The binder covers a surface of plastocyanin made of a few strand residues and the loops around them, including a proline-rich stretch near the C-terminus. The starting design is a 72-residue minibinder of three helices that meets this surface mainly through helices 2 and 3.

Target sequence: MRCLFAIATLSMLSAAPAFAGRVAIEVVDAAGKPIPDAVVTLAPNPGTPARSGAAATHFVDQKDETFIPYVTALRVGDSVVFRNSDITRHHVYSFSALQKFEYMLAPGESSAPLVMNNPGNAAVGCNIHDHMLTYLYVTKDPEMAVTDAKGRASIDGLAAGGYKAHAWHPQLRPGITLPIQGVTVAEGAPATLRFVLALLPNPRGPMDREHIGY

Starting binder sequence: SRFAEYAAREIEKIERVLASPGVTLEQRRTAIAKLAHLEIALGAMPPSPLAQQVRRKARELYDRTEREVAAQ

The predicted pose of the binder on its target:
Amino acid sequence: MRCLFAIATLSMLSAAPAFAGRVAIEVVDAAGKPIPDAVVTLAPNPGTPARSGAAATHFVDQKDETFIPYVTALRVGDSVVFRNSDITRHHVYSFSALQKFEYMLAPGESSAPLVMNNPGNAAVGCNIHDHMLTYLYVTKDPEMAVTDAKGRASIDGLAAGGYKAHAWHPQLRPGITLPIQGVTVAEGAPATLRFVLALLPNPRGPMDREHIGY
Amino acid sequence: SRFAEYAAREIEKIERVLASPGVTLEQRRTAIAKLAHLEIALGAMPPSPLAQQVRRKARELYDRTEREVAAQ
């Protein structure tokens, strides 16, 4: 008579932190008008898991004497590539303290990837077309989004927990303290953030000296 | 820097336009947009005494001209 005692070991699998939290973002002016092209970044509070990921490459195009997009948000260590989709030569330069660079791009040409190493913002212009402006916003925060034409963005794939959010826009008056809000992310319905910004006039439209002589 | 010197000259031109008899609302709006651009661009530059001075002038003239537009 053979008695087999099976020892069942109860393995407790620890649940990995879920990265399914979401934040819905709205950015408006004091009149409630939507603000497109605002950057919102999230930094996890202590104890909130952060996502990691490979460095990304971002593209800024030149088409119809216009940089597209107006605002590019990057993490520190990301790269940017400038492309010329016009039929004319374009100059690309940064005179900002953040990072200086310059390219001369023939029609159809692209720059080599430029690694952005320092947090902050850079204004990028075309020496030939002084109405051509774009902005790079480089964050050390792991999470970011840029608002659309309705002043809306979302950030998905967040661990549940607390975050600190910042909002930035190139038309903020220089030297102001950026708006900061706390947000708590849970599974299920998105957490919401709403920022109200006061912007200076858009420099690309009324300052188009290139088109005065049409 | 060359941009700060350029910006100082542009502000002087704007002041002359704004001081002209018969200055229009459209000319004031154009000046406001140019001054905003100069203020933003100077704020992104490495600090220098000239850039800081010219940025303050752009800000002050912007704020004054905005008040004048609001009063119309």

All structures and binding effects described here are computed, and none is an experimental observation. Each variant is built on and compared with the reference, the best design up to that point.

The first substitution, E39D, shortens Glu39 in helix 2, which lies against target Arg173 and Pro174 and forms a salt bridge with the arginine. With E39D included, this binder is predicted to fall far short of the reference. No reliable bound arrangement emerges. The charge is unchanged, so the shorter reach is the likely difficulty in this design.

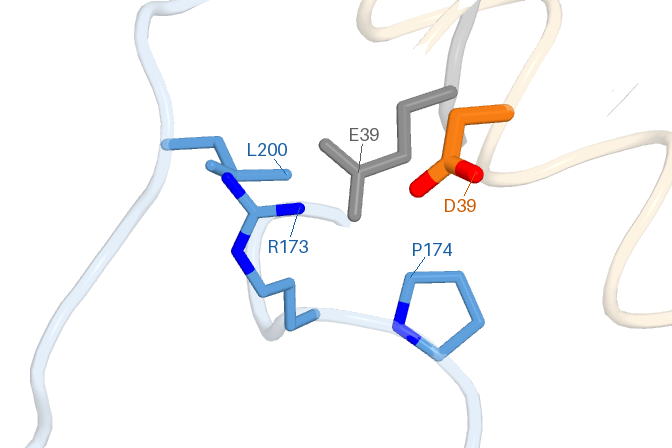
E39D beside target Arg173, Pro174 and Leu200, with the old side chain in gray, the new one in orange and target residues in blue. These views use one predicted model apiece and draw its polar contacts as dashes; the text goes by what most predictions agree on, which may be fewer bonds.

H37I replaces a helix 2 histidine that rests on target Leu133 and Pro203. Predicted binding goes down, and the binder cannot be placed with confidence. A branched aliphatic side chain may fit these residues less well than the flat imidazole ring.

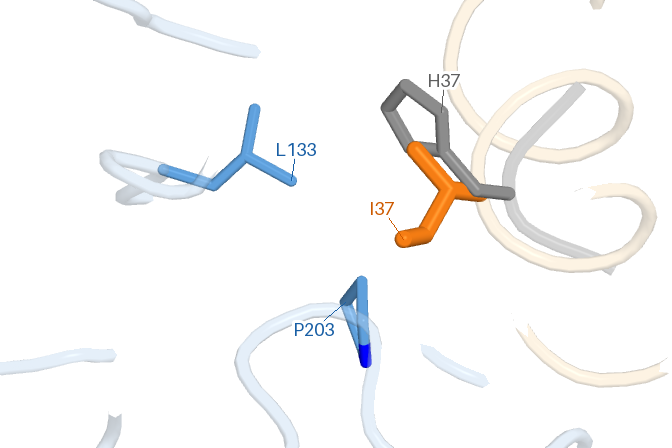
H37I with target Leu133 and Pro203.

I40F puts an aromatic ring in place of Ile40, which contacts target Gln171 and Leu200 from helix 2. Against the reference, modelled binding is much weaker. The variant has no dependable pose, but a plausible cause is that phenylalanine is too bulky for the space isoleucine occupies.

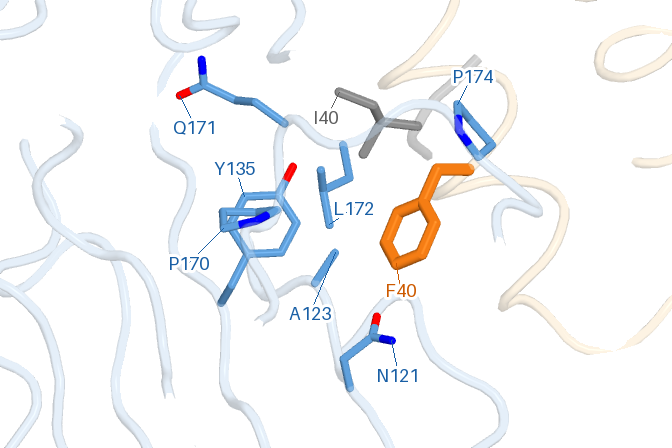
I40F among target residues including Tyr135, Gln171 and Pro174.

A33P and A44L are made together at opposite ends of helix 2. Ala33 touches target Met207, and Ala44 shares a backbone hydrogen bond with target Ala97. Upon these substitutions, the complex is predicted to form more readily, and the variant becomes the reference. Leu44 keeps the hydrogen bond and extends onto target Asn121, Ala122, Ala123 and Tyr135, whereas Pro33 only grazes target Pro201. Binder Arg59 also gains a hydrogen bond to the backbone of target Pro174. Burial of leucine against the strands could explain the gain, although neither substitution is tested alone.

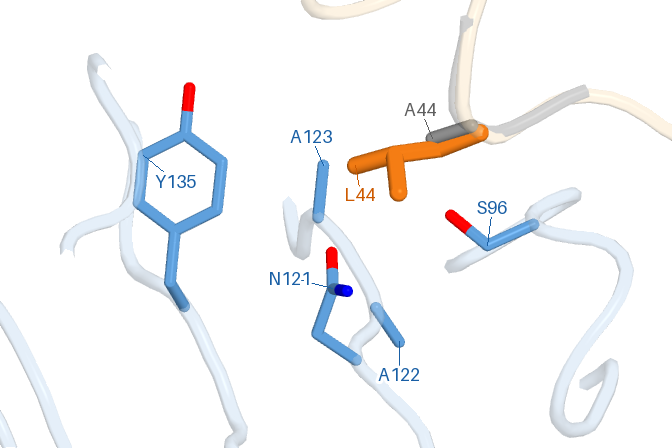
A44L with target Ser96, Asn121, Ala122, Ala123 and Tyr135.

E39D is next made in the new reference, where Glu39 still pairs with target Arg173 and touches target Pro174. For this variant, the interface is computed to bind far worse. No pose is well defined, and again the shorter acid may not reach its partner comfortably in this setting.

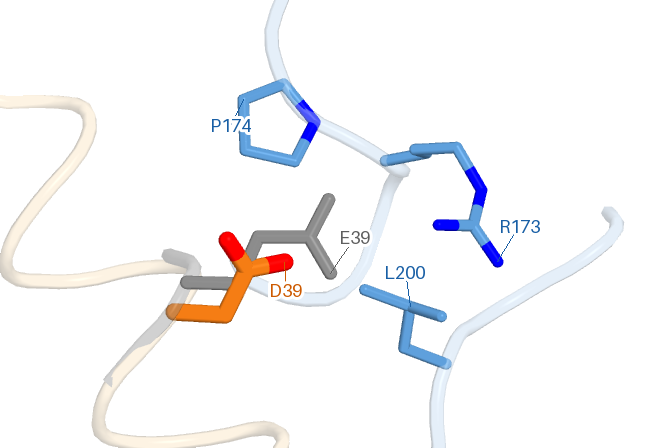
E39D with target Arg173, Pro174 and Leu200.

Y62Q replaces the helix 3 tyrosine that lies over target Leu200 and Pro201. As a result, a large amount of predicted affinity is lost, and the bound position becomes uncertain. Both target residues are nonpolar, so an amide probably covers them poorly.

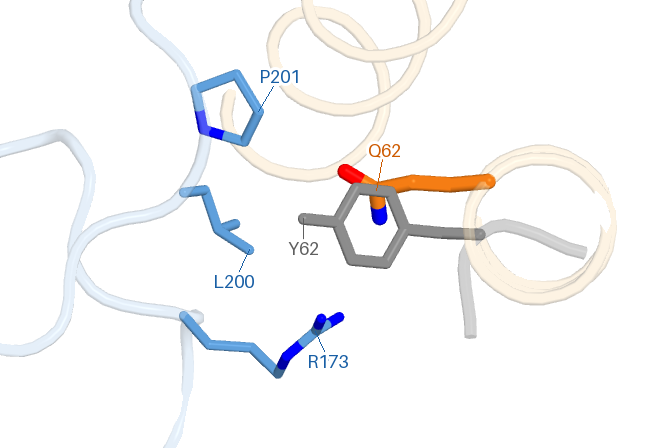
Y62Q with target Arg173, Leu200 and Pro201.

I40T alters Ile40, which in this reference contacts target Tyr135 as well as Gln171 and Leu200. With threonine in place, the binder is expected to underperform the reference by a wide margin. It finds no convincing placement. Threonine keeps the branching of isoleucine but is smaller and carries a hydroxyl, which likely suits these mostly hydrophobic surroundings badly.

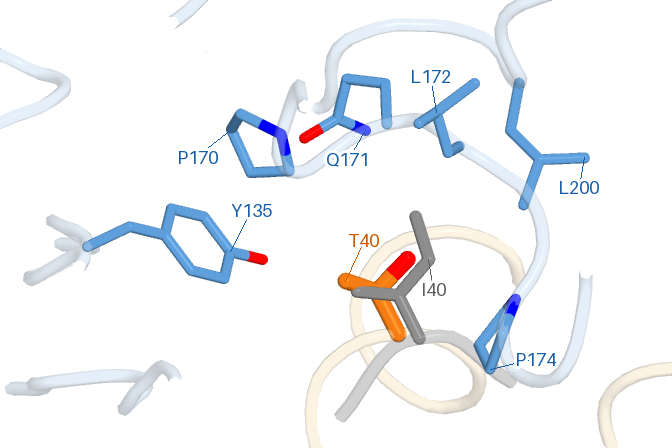
I40T among target residues including Tyr135, Gln171 and Leu200.

I40V and R59E come as a pair. The first trims the same isoleucine by one carbon. The second reverses the charge of Arg59 in helix 3, which lies against the like-charged target Arg173 and hydrogen-bonds to the backbone of target Pro174. Computed binding declines, with no trustworthy pose to inspect. Reduced packing at position 40 or loss of the hydrogen bond could contribute, but the two effects cannot be separated.

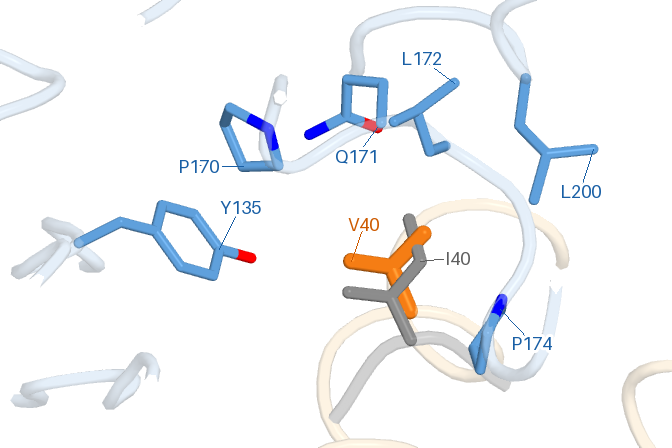
I40V among target residues including Tyr135, Gln171 and Leu200.

Y62L exchanges the tyrosine covering target Leu200 and Pro201 for a smaller aliphatic residue. Relative to the reference, predicted binding is stronger, and the substitution is carried forward. Leu62 retains only the Pro201 contact, and the binder shifts on the surface. Binder Pro33 now meets target Gly205, binder Glu66 meets target Pro201, and binder Arg55 hydrogen-bonds to the backbone of target Pro174. In exchange, binder Glu39, Ile40 and Met45 lose contact with target Pro174, Gln171 and Phe95, respectively. Taken with Y62Q, this suggests that position 62 needs a nonpolar side chain, and that a compact one lets the helices settle more favorably.

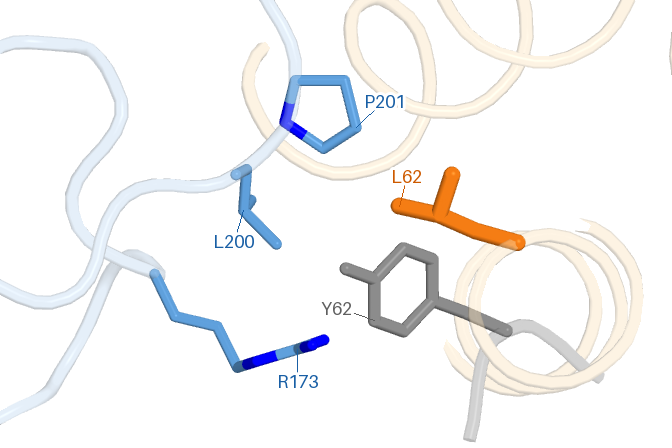
Y62L with target Arg173, Leu200 and Pro201.

E5R reverses the charge of Glu5, a helix 1 residue with no persistent target contact. Upon this change, the modelled complex forms more readily, and Arg5 joins the reference. The arginine has no persistent contact either, so the interface contacts do not explain the result.

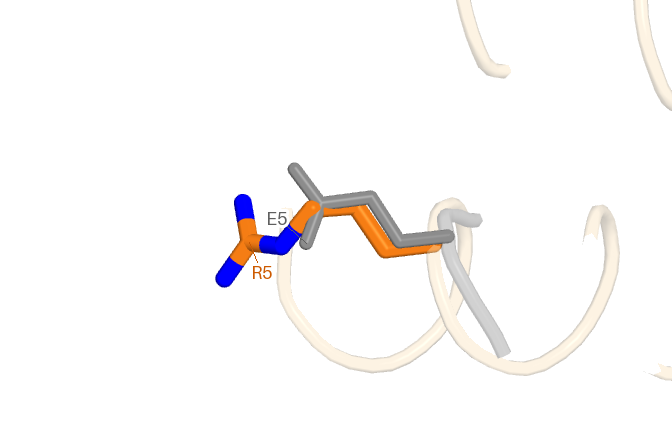
E5R, with no target residue near enough to be drawn.

R59M removes the charge of Arg59, which still sits against target Arg173. For the R59M variant, the interface is predicted to bind better, and it becomes the reference. Met59 stays in contact with Arg173, and binder Ala36 gains a contact with target Pro203. Methionine likely preserves packing along the target arginine while relieving the repulsion between two positive groups.

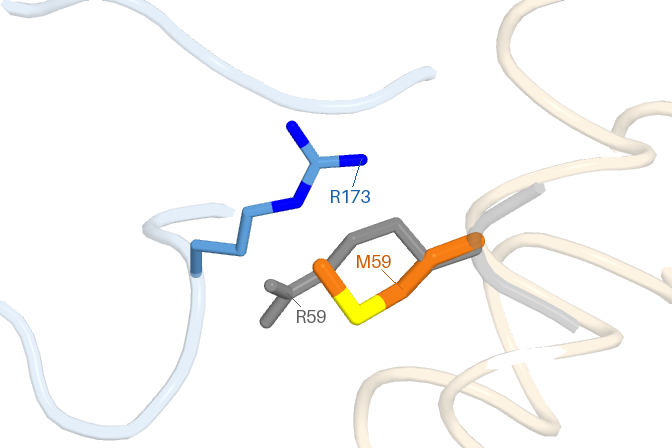
R59M with target Arg173.

E39I places a hydrophobic residue where Glu39 contacts target Arg173 and forms a salt bridge with it. As a result, computed affinity drops sharply. Ile39 only brushes target Pro174 and Leu200, and the binder moves. Binder Ile40 regains target Gln171, but binder Lys34 loses a salt bridge with target Asp130, and binder Arg2 and Ala36 part from target Phe95 and Pro203, respectively. An acid at position 39 therefore appears to help hold the wider interface in register.

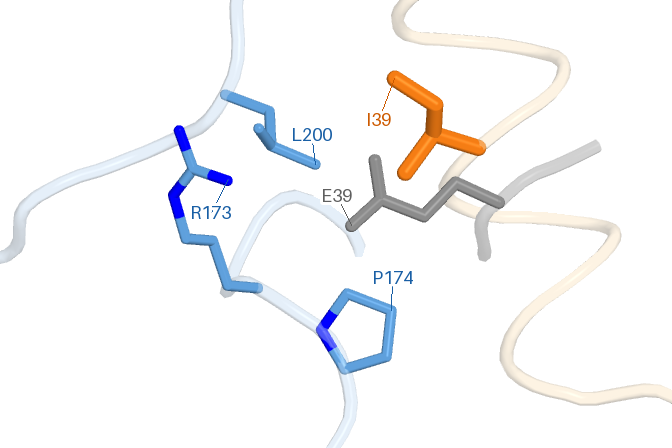
E39I with target Arg173, Pro174 and Leu200.

I40H and L44A change two helix 2 residues at once. Ile40 now rests on target Pro174 and Leu200, while Leu44 covers target Asn121, Ala122, Ala123 and Pro174 and makes its backbone hydrogen bond to target Ala97. With both included, the binder is expected to trail far behind the reference. Its placement is unresolved. Giving up two neighboring hydrophobic side chains is a likely cause, though the share of each is unknown.

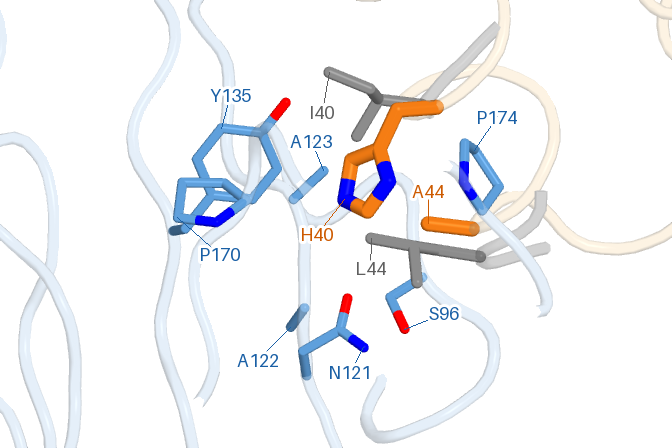
I40H and L44A with target residues including Asn121, Ala123, Tyr135 and Pro174.

E39D is now made in the reference carrying Leu62, Arg5 and Met59, where Glu39 contacts only its salt-bridge partner, target Arg173. Predicted binding goes up, and the substitution is kept. Asp39 maintains both the packing and the salt bridge, while binder Arg55 comes close to the like-charged Arg173. The same substitution was strongly unfavorable in two earlier backgrounds. The shift that accompanied Y62L, or the removal of Arg59, may have made a shorter acid suitable, but no variant identifies which intervening change matters.

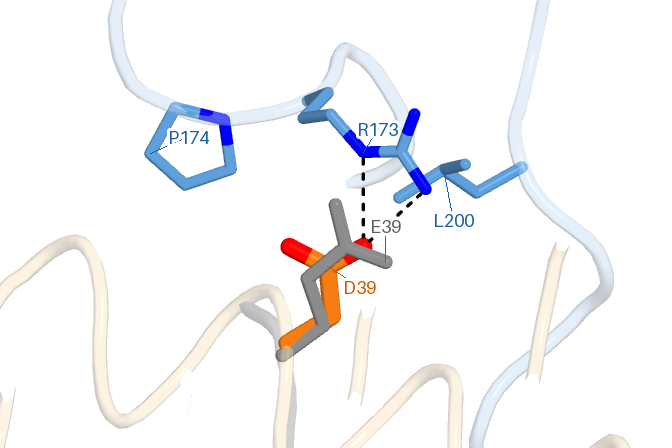
E39D with target Arg173, Pro174 and Leu200.

G43Y adds a large ring at Gly43 in helix 2, a residue in only marginal contact with target Pro174. Compared with the reference, modelled binding is far weaker, and no credible pose results. The helix probably passes too close to this target loop to leave room for tyrosine.

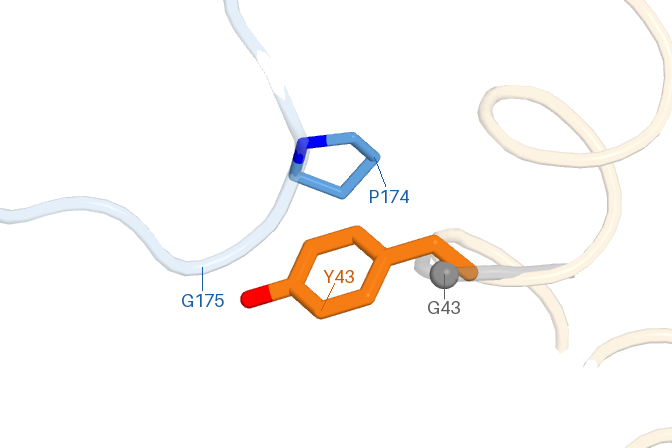
G43Y with target Pro174 and Gly175.

A36R replaces the helix 2 alanine that sits against target Pro201 and Pro203. Upon this substitution, the complex is predicted to form much less readily. The bound geometry is uncertain, but a long, charged side chain would seem ill suited to a close nonpolar contact with two proline rings.

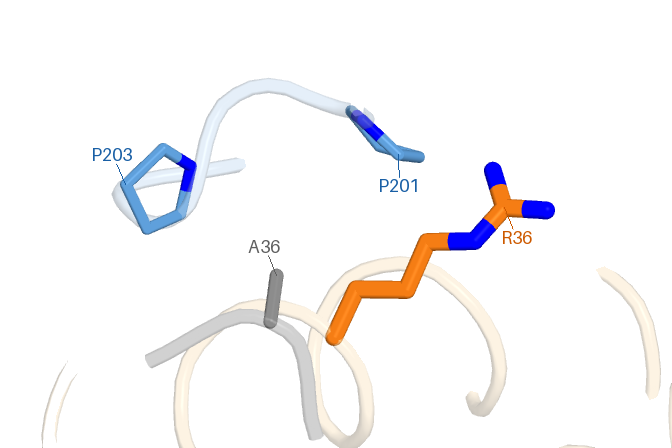
A36R with target Pro201 and Pro203.

M59D introduces an acid where Met59 lies along target Arg173. For this variant, the interface is computed to bind far worse, even though Asp59 forms a salt bridge with Arg173. Binder Ile40 and Leu44 both lose target Pro174, and binder Met45 loses the contact with target Phe95 that it has in this reference. New contacts join binder Ile40 to target Tyr135 and binder Arg55 to target Pro174. With binder Asp39 and Asp63 already engaging the arginine, a third acid may add little while crowding negative charges and sacrificing nonpolar packing.

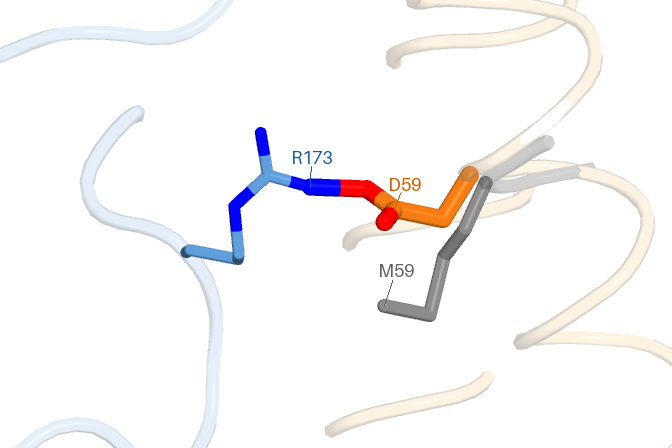
M59D with target Arg173.

The best design overall carries E5R, A33P, E39D, A44L, R59M and Y62L. It is predicted to bind far better than the starting design, and its interface is modelled with confidence.

Final binder sequence: SRFARYAAREIEKIERVLASPGVTLEQRRTAIPKLAHLDIALGLMPPSPLAQQVRRKAMELLDRTEREVAAQ

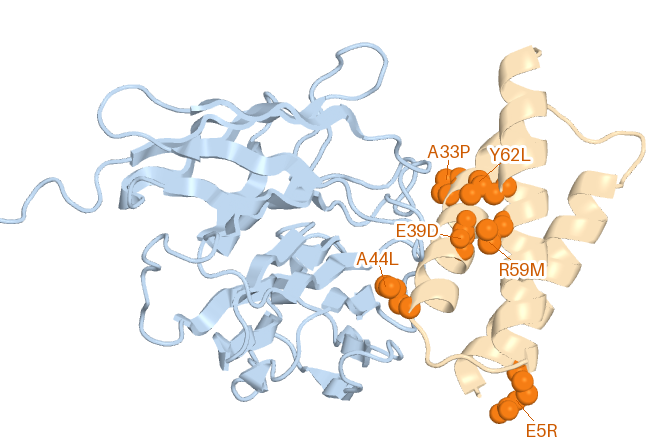
The whole final complex, with the target in pale blue, the binder in pale orange and side chains that differ from the start as orange spheres.

On this target, the predictions favor a closely fitted hydrophobic face on helix 2. Isoleucine at position 40 covers target Pro174 and Leu200, and every variant replacing it fares worse. Leucine at 44, introduced together with Pro33, reaches target Asn121 to Ala123 while its backbone bonds to target Ala97. Histidine is preferred to isoleucine at 37, against target Leu133. Positions 36 and 43 appear best kept small, since they face target prolines at close range. On helix 3, position 62 favors a compact nonpolar residue over target Pro201, with leucine ahead of tyrosine and glutamine far behind.

Around target Arg173, the predictions favor an acid at binder position 39, alongside the unvaried Asp63, and neutral methionine at 59. Whether glutamate or aspartate serves better at 39 depends on the rest of the design, so a substitution rejected early can merit another test after the interface moves. The modelled results argue against removing that acid, placing a charge at 59, adding bulk at 36, 40 or 43, and putting polar side chains at 40 or 62.